# Mutating a minibinder against an antibiotic biosynthesis monooxygenase

The surface this binder covers spans nonpolar strand residues, largely polar helix faces and loops bearing acidic side chains. It belongs to a Bacteroidota antibiotic biosynthesis monooxygenase, possibly one domain of the full protein.

Target: MITVKVTYTVQPAFAQQNLENIRRFMKDFREMEGFQYAVYTSADGNTFTHISHHNDAAVQQRVLAVPSFLAFQQQRDASGLTGEPQIEVLHLADAVRPII

Starting 86-residue binder: HQQQEEEEEEIEQMQEEFVVLMIMIQQAMWRIFRALMKEAGGDPEKRKKIMKARQKLRRMLQKAGQEIMEKFERALRRIRRHHHHQ

The predicted pose of the binder on its target:
């Protein structure tokens, strides 16, 4: 299983657009299998954390290729970010229930 | 069993290393993209060209990544098929 955590902060004026872009790619993600994907926001709504779990690297590559997800990344990176996204590969230590 | 588990673990480790490499490439691309966008300033034609070029490069990297990942998947399927026949 491959687990990736991405954290980034957006300009406040972009936060609502970022959420709308996330809703669009989440709609497409719901049609796919073999991964779990969750998005969290900070209390002020400007910092986003994406946590994804993929059964394998092939699933991850398919997720990364989704056109609505690529569009989200392009728009965020061109217009919204206050700094570099922080990306971390995690290893599952334990879970109460199966992630996938 | 032990040799098969070691081979699977080796391929899985290579898959993780490949994921990390892809992350590093994406971060380098992001830094270059931001530098080019800063240099373009508010010029909408320059910004459009930079965004288009980045999208093209992303598609090329996705294709290369999928080809490499297909090789990893094939290797794992061969090992797993061998395990099922035992």
């Amino acid at each position: 299983m491959i687990t990736v955590k991405v954290t980034y902060t957006v300009q406040p004026a972009f936060a609502q657009q970022n959420l709308e872009n996330i809703r669009r790619f989440m709609k497409d993600f719901r049609e796919m299998e073999g991964f779990q994907y969750a998005v969290y926001t900070s209390a002020d709504g400007n910092t986003f954390t994406h946590i994804s779990h993929h059964n394998d690297a092939a699933v991850q590559q398919r997720v990364l290729a989704v056109p609505s997800f690529l569009a989200f990344q392009q728009q965020r990176d061109a217009s919204g970010l206050t700094g570099e996204p922080q990306i971390e590969v995690l290893h599952l230590a334990d879970a109460v229930r199966p992630i996938i | 069993h032990q040799q098969q588990e070691e081979e699977e673990e080796e391929i899985e480790q290579m898959q993780e290393e490949f994921v990390v490499l892809m992350i590093m490439i994406q971060q380098a691309m992001w830094r270059i993209f931001r530098a080019l966008m800063k240099e373009a300033g508010g010029d909408p034609e320059k910004r459009k060209k930079i965004m288009k070029a980045r999208q093209k490069l992303r598609r090329m990297l996705q294709k290369a990544g999928q080809e490499i990942m297909e090789k990893f998947e094939r290797a794992l399927r061969r090992i797993r098929r061998h395990h099922h026949h035992q």

Every structure and outcome here is a computed prediction, not a laboratory measurement. Each round mutates the working design, the best binder so far. Mutations that arrive together share one verdict.

## Round 1: Q27V/W30Y/M51V

Problem: Would Q27V/W30Y/M51V likely compromise the binder's hold on the target?

Solution: Yes, the predicted hold weakens. In the binder's first helix, Gln27 hydrogen-bonds to target Glu84 and the Pro85 backbone, while Trp30 lies across Asp77 and the following loop. Second-helix Met51 makes a backbone hydrogen bond with target Gln74. The variant cannot be placed reliably, so the cause is unclear.

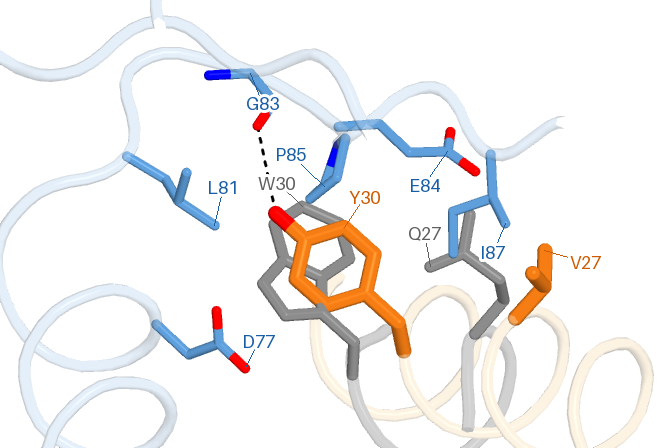
W30Y and Q27V near target Asp77, Glu84 and Ile87, with old side chains gray, new ones orange and target residues blue. Throughout, dashed lines are the polar contacts of just the one model drawn; the text counts only contacts that most of the models share.

## Round 2: I23T/R58Q/M69E

Problem: Is the I23T/R58Q/M69E variant a stronger or weaker binder than the working design?

Solution: Weaker, by prediction. Binder Ile23 and Met69 offer nonpolar surface to target Ile87 and Ala57/Ala58, respectively, and Arg58 pairs with target Asp77. Polar replacements may suit the nonpolar patches poorly, but no dependable pose emerges.

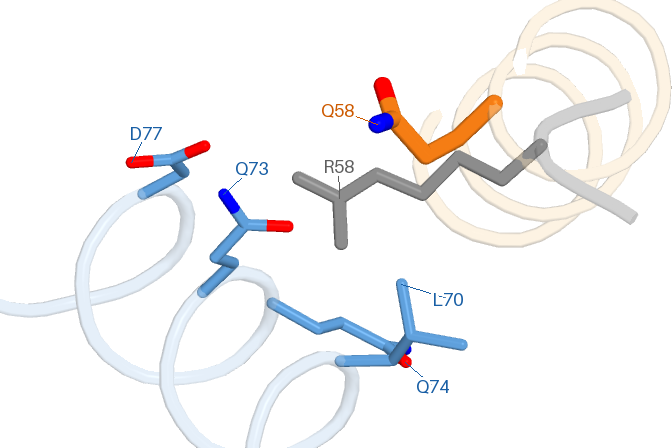
R58Q near target Leu70, Gln73 and Asp77.

## Round 3: E70D

Problem: What happens to binding when the binder carries E70D?

Solution: Binding probably improves, and E70D is kept. Neither acid steadily touches the target from this second-helix position. Binder Met51 and Gln55 gain packing on target Ala78 and Gln74, respectively, suggesting an indirect effect.

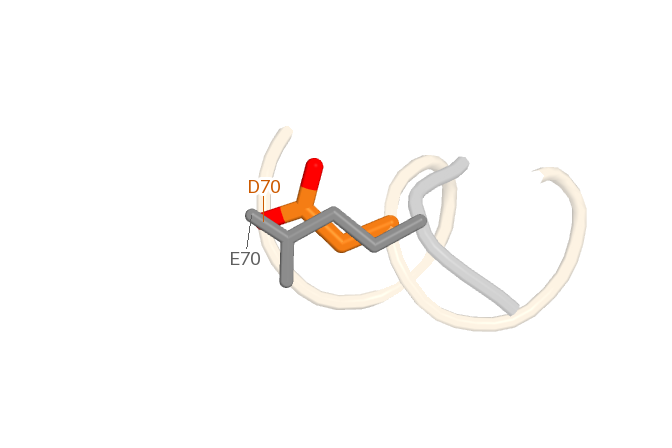
E70D, with no target residue close enough to draw.

## Round 4: R34E/R54H/Q66R

Problem: Rate R34E/R54H/Q66R as a change to binding.

Solution: Harmful, most likely. Binder Arg34's hydrogen bond to the target Leu81 backbone disappears, and His54 only grazes target Asp77, where arginine forms a salt bridge. Position 66 stays marginal. Removing positive charge beside an acidic region may contribute.

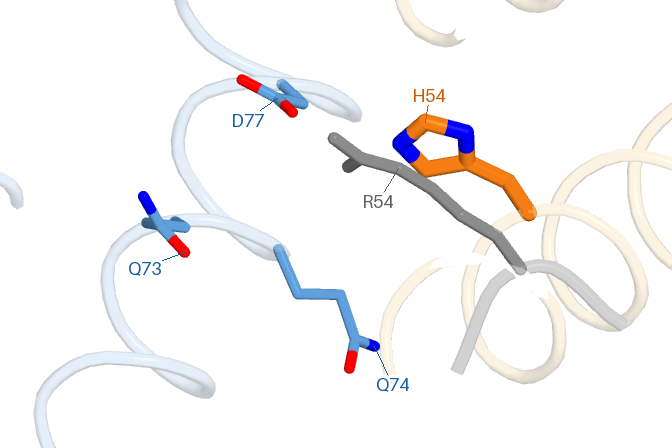
R54H near target Gln73, Gln74 and Asp77.

## Round 5: Q27M/R58Y/E73M

Problem: Would Q27M/R58Y/E73M likely loosen the binder's hold?

Solution: Unlikely; the hold probably tightens, and all three carry forward. Binder Met27 gives up glutamine's hydrogen bonds but still packs against target Glu84 and Ile87. Tyr58 merely brushes target Gln73, arginine's former partner. Met73 removes a negative charge beside target Asp56, plausibly relieving repulsion.

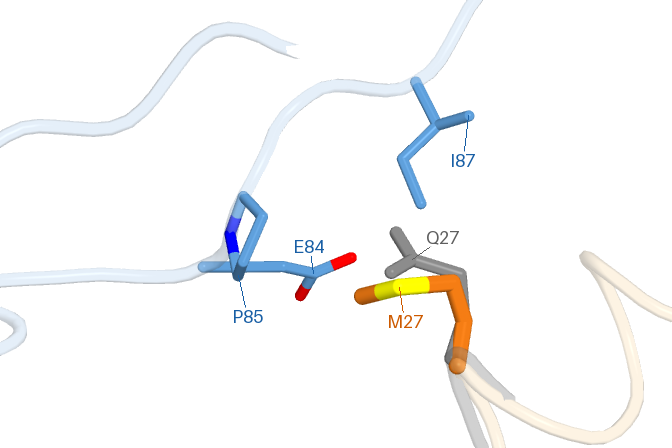
Q27M near target Glu84, Pro85 and Ile87.

## Round 6: M27L/R31P/G65P

Problem: Does M27L/R31P/G65P make a stronger or weaker binder?

Solution: Much weaker, by prediction, with no reliable placement. Binder Met27 rests on target Ile87, Arg31 pairs with target Glu84, and Gly65 skims target Gln61. Proline cannot form that salt bridge, and placing one in each helix probably disrupts the backbone.

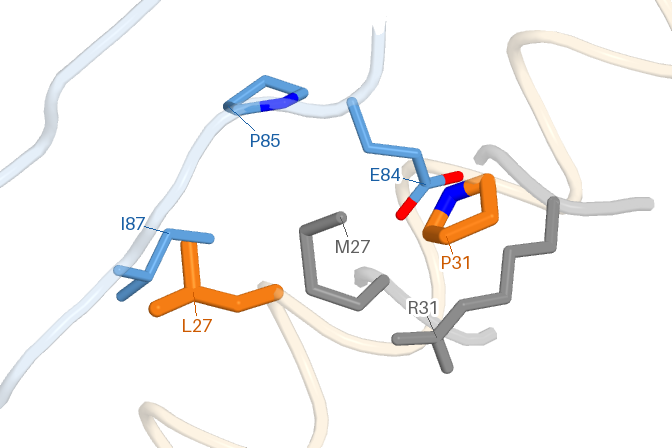
M27L and R31P near target Glu84, Pro85 and Ile87.

## Round 7: F33E/M51L/M73N

Problem: How does binding respond to F33E/M51L/M73N?

Solution: It probably deteriorates sharply. Binder Phe33 packs against target Asp77 and Ala78, Met51 also meets Ala78, and Met73 is peripheral. No trustworthy pose remains, though exchanging a ring for an acid beside Asp77 is a reasonable suspect.

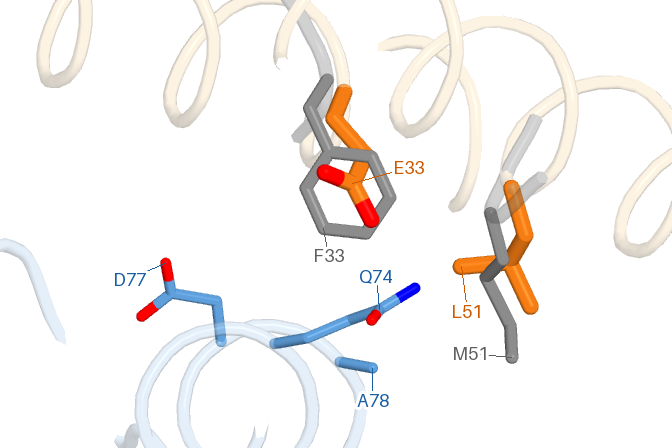
M51L and F33E near target Gln74, Asp77 and Ala78.

## Round 8: V20R/K52A/R54Q/M69G

Problem: Rate the effect of V20R/K52A/R54Q/M69G on binding.

Solution: Beneficial, most likely, and all four are kept. Binder Arg20 packs on target Val89 as valine does, and position 52 stays out of contact. Gln54 forfeits the salt bridge to target Asp77, and Gly69 loses most packing on target Ala57 and Ala58. Binder Arg34 gains a hydrogen bond to Asp77's backbone, but the contacts hardly explain the improvement.

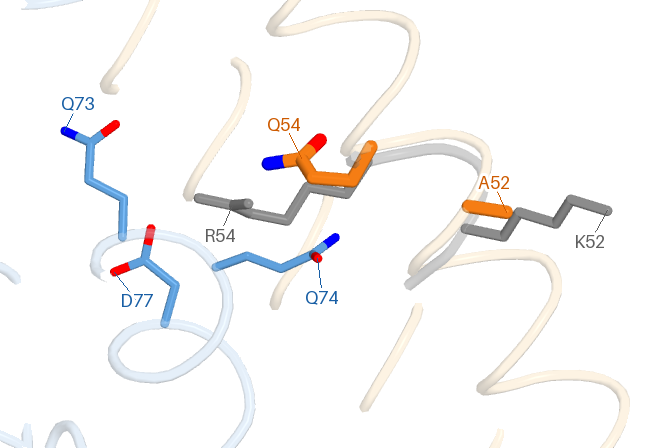
R54Q and K52A near target Gln73, Gln74 and Asp77.

## Round 9: F18A/M22I/R31V

Problem: Would F18A/M22I/R31V likely compromise the binder's hold?

Solution: Yes, severely in the prediction. Alanine cannot reach target Ala57 and Gln61, which binder Phe18 covers, and Val31 loses the salt bridge to target Glu84. Position 22 still only grazes target Gln61. The first helix seems to lose support at two separate places.

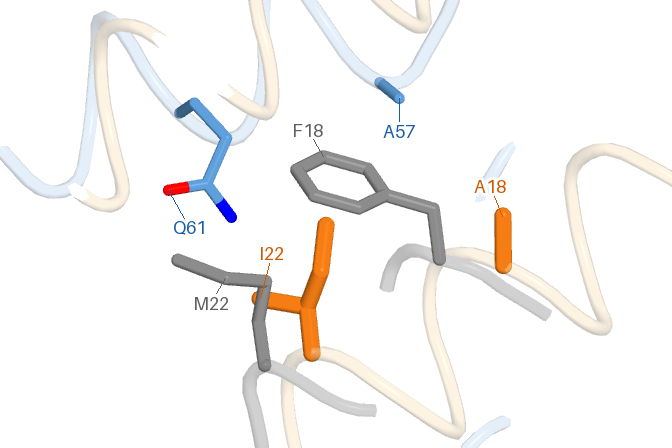
F18A and M22I near target Ala57 and Gln61.

## Round 10: Q15M/V19L/W30H

Problem: Is the Q15M/V19L/W30H variant stronger or weaker than the working design?

Solution: It is predicted to bind far more weakly. Binder Gln15 hydrogen-bonds to the target Ala57 backbone, Val19 nestles among target Ile2, Ala57 and Gln60, and Trp30 covers the loop around target Gly83. Methionine lacks glutamine's amide and leucine may crowd its site, but no credible pose tests either idea.

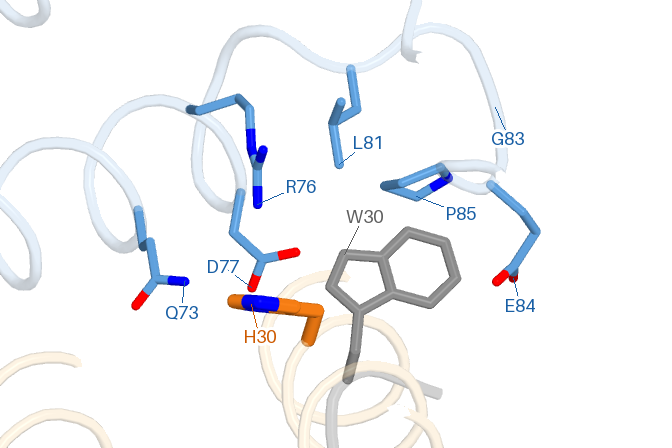
W30H near target Asp77, Leu81 and Glu84.

## Round 11: M51S/D70E/M73W

Problem: What happens to binding with M51S/D70E/M73W?

Solution: It probably deteriorates. Binder Ser51 hydrogen-bonds to target Gln74 and Glu70 gains a salt bridge with target Arg62, but Trp73 loses methionine's packing on target Asp56. Binder Phe33 also slips off target Asp77 and Ala78, which may outweigh the polar gains.

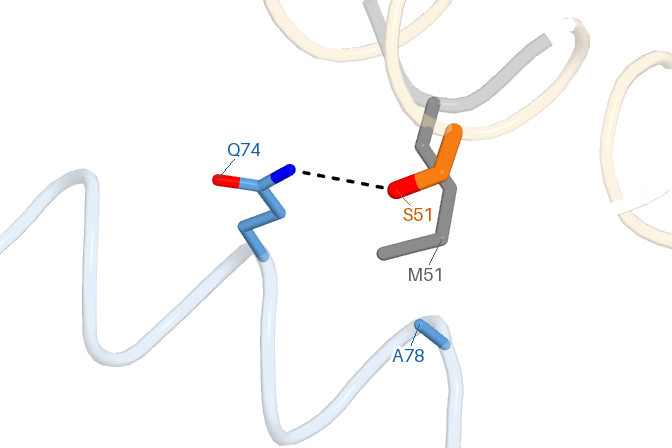
M51S near target Gln74 and Ala78.

## Round 12: E16D/I23H/M27L/R34Q

Problem: Rate E16D/I23H/M27L/R34Q as a change to binding.

Solution: Very harmful, most likely. The shorter binder Asp16 loses glutamate's hydrogen bond to target His91 and packing on Val89. His23 sets a polar ring against target Val4 and Ile87, and Leu27 leaves Ile87. Gln34 retains the hydrogen bond to the target Asp77 backbone. A poorer fit along the strands seems plausible.

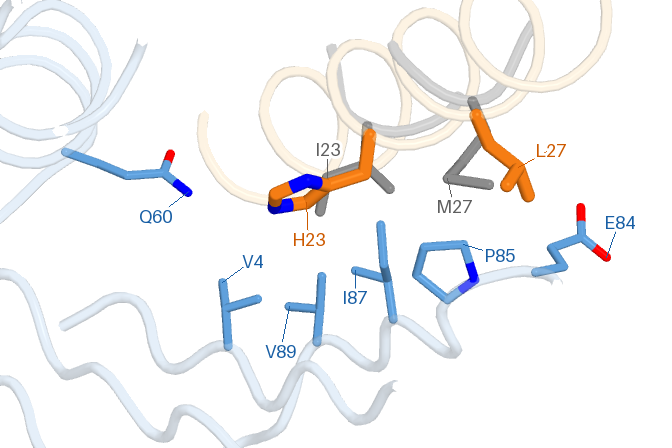
I23H and M27L near target Val4, Glu84 and Ile87.

## Round 13: Q62A

Problem: Would Q62A likely weaken the binder's hold?

Solution: Unlikely; the hold probably stays the same, and the working design is unchanged. Both side chains pack against target Ala65 from the binder's second helix, so the amide appears dispensable.

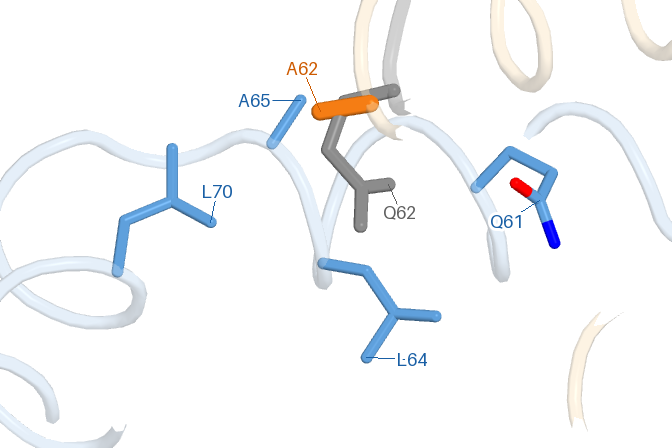
Q62A near target Gln61, Leu64 and Ala65.

## Round 14: W30T/M60R/Q66V

Problem: Does W30T/M60R/Q66V give a stronger or weaker binder?

Solution: Stronger, by prediction, and all three carry forward. Binder Thr30 trades tryptophan's broad loop coverage for a hydrogen bond to target Asp77. Val66 keeps packing on target Gln61 and Arg62, and position 60 stays out of contact. Binder Ile23 newly reaches target Val4, and Phe33 reaches target Gln74, perhaps because the helix settles differently.

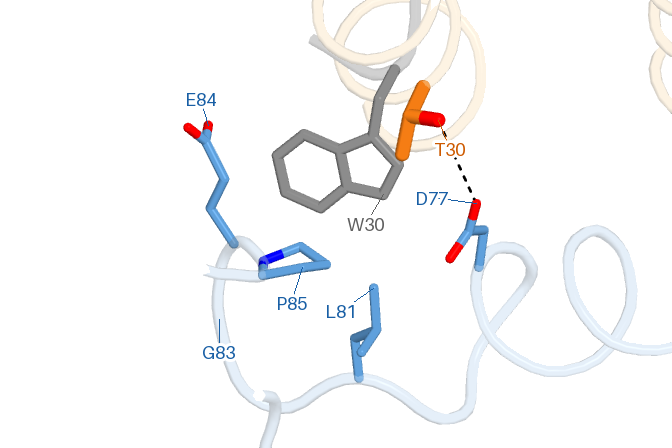
W30T near target Asp77, Leu81 and Glu84.

## Round 15: Q26D/M37L/M51R

Problem: How does binding respond to Q26D/M37L/M51R?

Solution: It probably deteriorates greatly. Binder position 26 stays marginal and Leu37 preserves packing on target Ala78, but Arg51 loses methionine's packing and backbone hydrogen bond with target Gln74. Binder Phe33 also leaves that target helix, suggesting the two positions support each other.

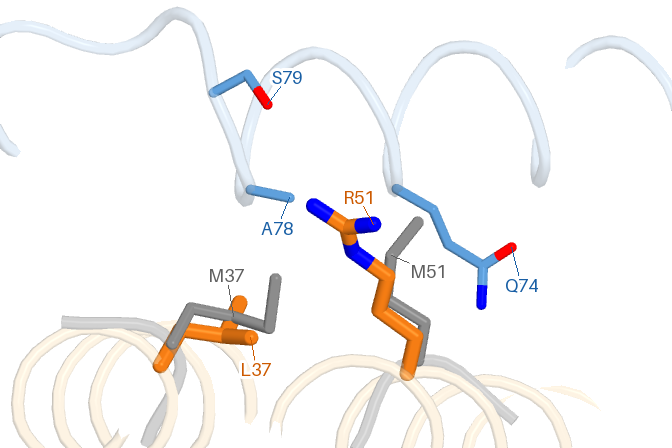
M51R and M37L near target Gln74, Ala78 and Ser79.

## Round 16: R31H/M51N/Q55I

Problem: Rate the effect of R31H/M51N/Q55I on binding.

Solution: Harmful, most likely. Binder His31 replaces the salt bridge to target Glu84 with a hydrogen bond. Asn51 hydrogen-bonds to target Gln74, and Ile55 packs there more closely than glutamine. Yet binder Phe33 again loses its packing, which these contacts apparently cannot offset.

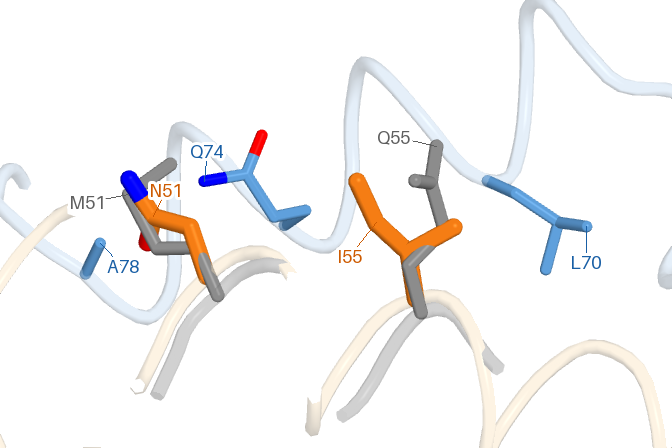
M51N and Q55I near target Leu70, Gln74 and Ala78.

## Round 17: R47Y/Y58P/M73K

Problem: Would R47Y/Y58P/M73K likely compromise the binder's hold?

Solution: Yes, probably by a wide margin. Binder Lys73 gains a salt bridge with target Asp56, while Tyr47 loses arginine's faint touch on target Ala78 and Ser79. Pro58 surrenders tyrosine's packing on target Leu70 and hydrogen bond to Gln73, and may distort the second helix. Binder Phe33 disengages too.

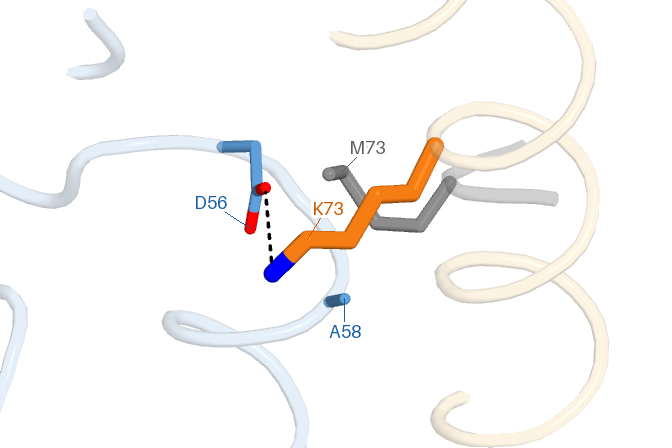
M73K near target Asp56 and Ala58.

## Round 18: F18H/R20G/R34M

Problem: Is the F18H/R20G/R34M variant a stronger or weaker binder?

Solution: Far weaker, by prediction. Binder His18 only skims target Gln61, where phenylalanine packs, and Gly20 loses target Val89. Met34 still lies on the loop at target Leu81 but leaves Asp77 and lacks arginine's charge. Glycine may also destabilize the first helix.

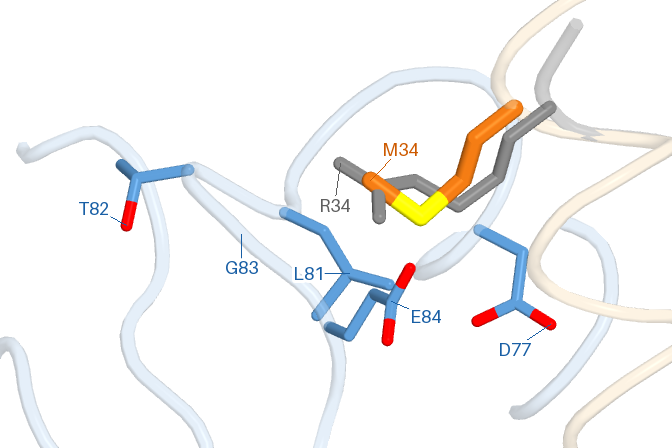
R34M near target Asp77, Leu81 and Glu84.

## Round 19: M27I

Problem: What happens to binding when the binder carries M27I?

Solution: It probably stays level, so Met27 remains. Both nonpolar side chains pack against target Ile87, which seems to accept either shape.

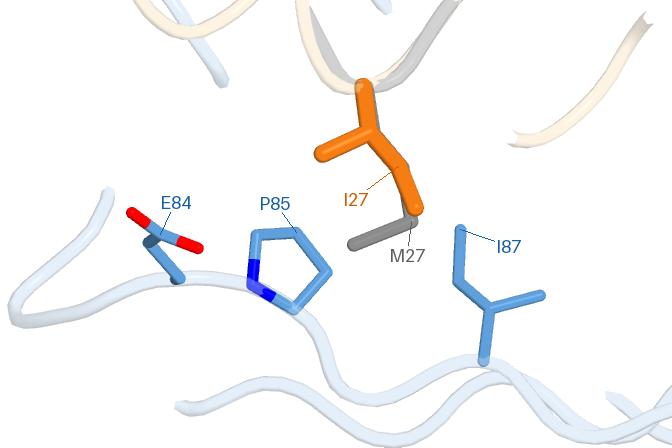
M27I near target Glu84, Pro85 and Ile87.

## The final design

The best design, from round 14, combines E70D, Q27M/R58Y/E73M, V20R/K52A/R54Q/M69G and W30T/M60R/Q66V. It is predicted to bind far better than the start, with a confidently modelled interface.

Final binder: HQQQEEEEEEIEQMQEEFVRLMIMIQMAMTRIFRALMKEAGGDPEKRKKIMAAQQKLYRRLQKAGVEIGDKFMRALRRIRRHHHHQ

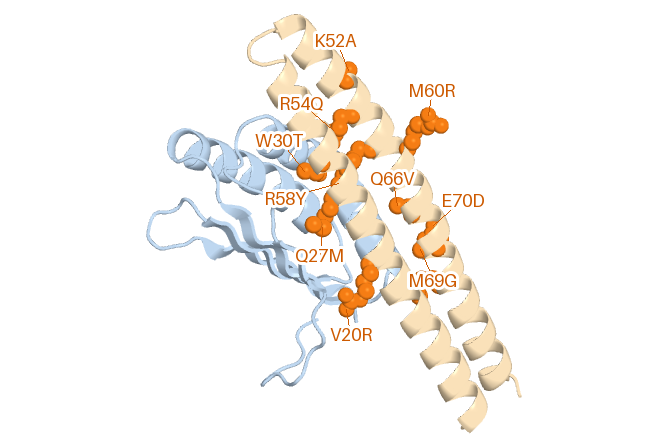
The final complex, target pale blue and binder pale orange, with side chains that differ from the start as orange spheres.

## What this target wants from a binder

Since most mutations come in groups, these preferences are inferences. Along the binder's first helix, the predictions favor nonpolar Val19, Ile23 and methionine or isoleucine at 27 against the target's strands, with Glu16 reaching target His91, Arg20 lying on Val89 and aromatic Phe18 on Gln61. Near target Asp77 and Glu84, they favor small, hydrogen-bonding Thr30 and arginines at 31 and 34.

They also favor binder Phe33 and Met51 against the target helix bearing Gln74 and Ala78; every variant replacing either fares worse. Elsewhere on the second helix, the favored design sets Tyr58 on target Leu70 and Gln73, Asp70 opposite target Arg62, and uncharged Met73 beside target Asp56. Binder position 62 tolerates alanine.

The predictions disfavor prolines within the helices, polar residues at binder position 23, an acid at 33 or 34, and new hydrogen bonds or salt bridges that come with the loss of Phe33's packing.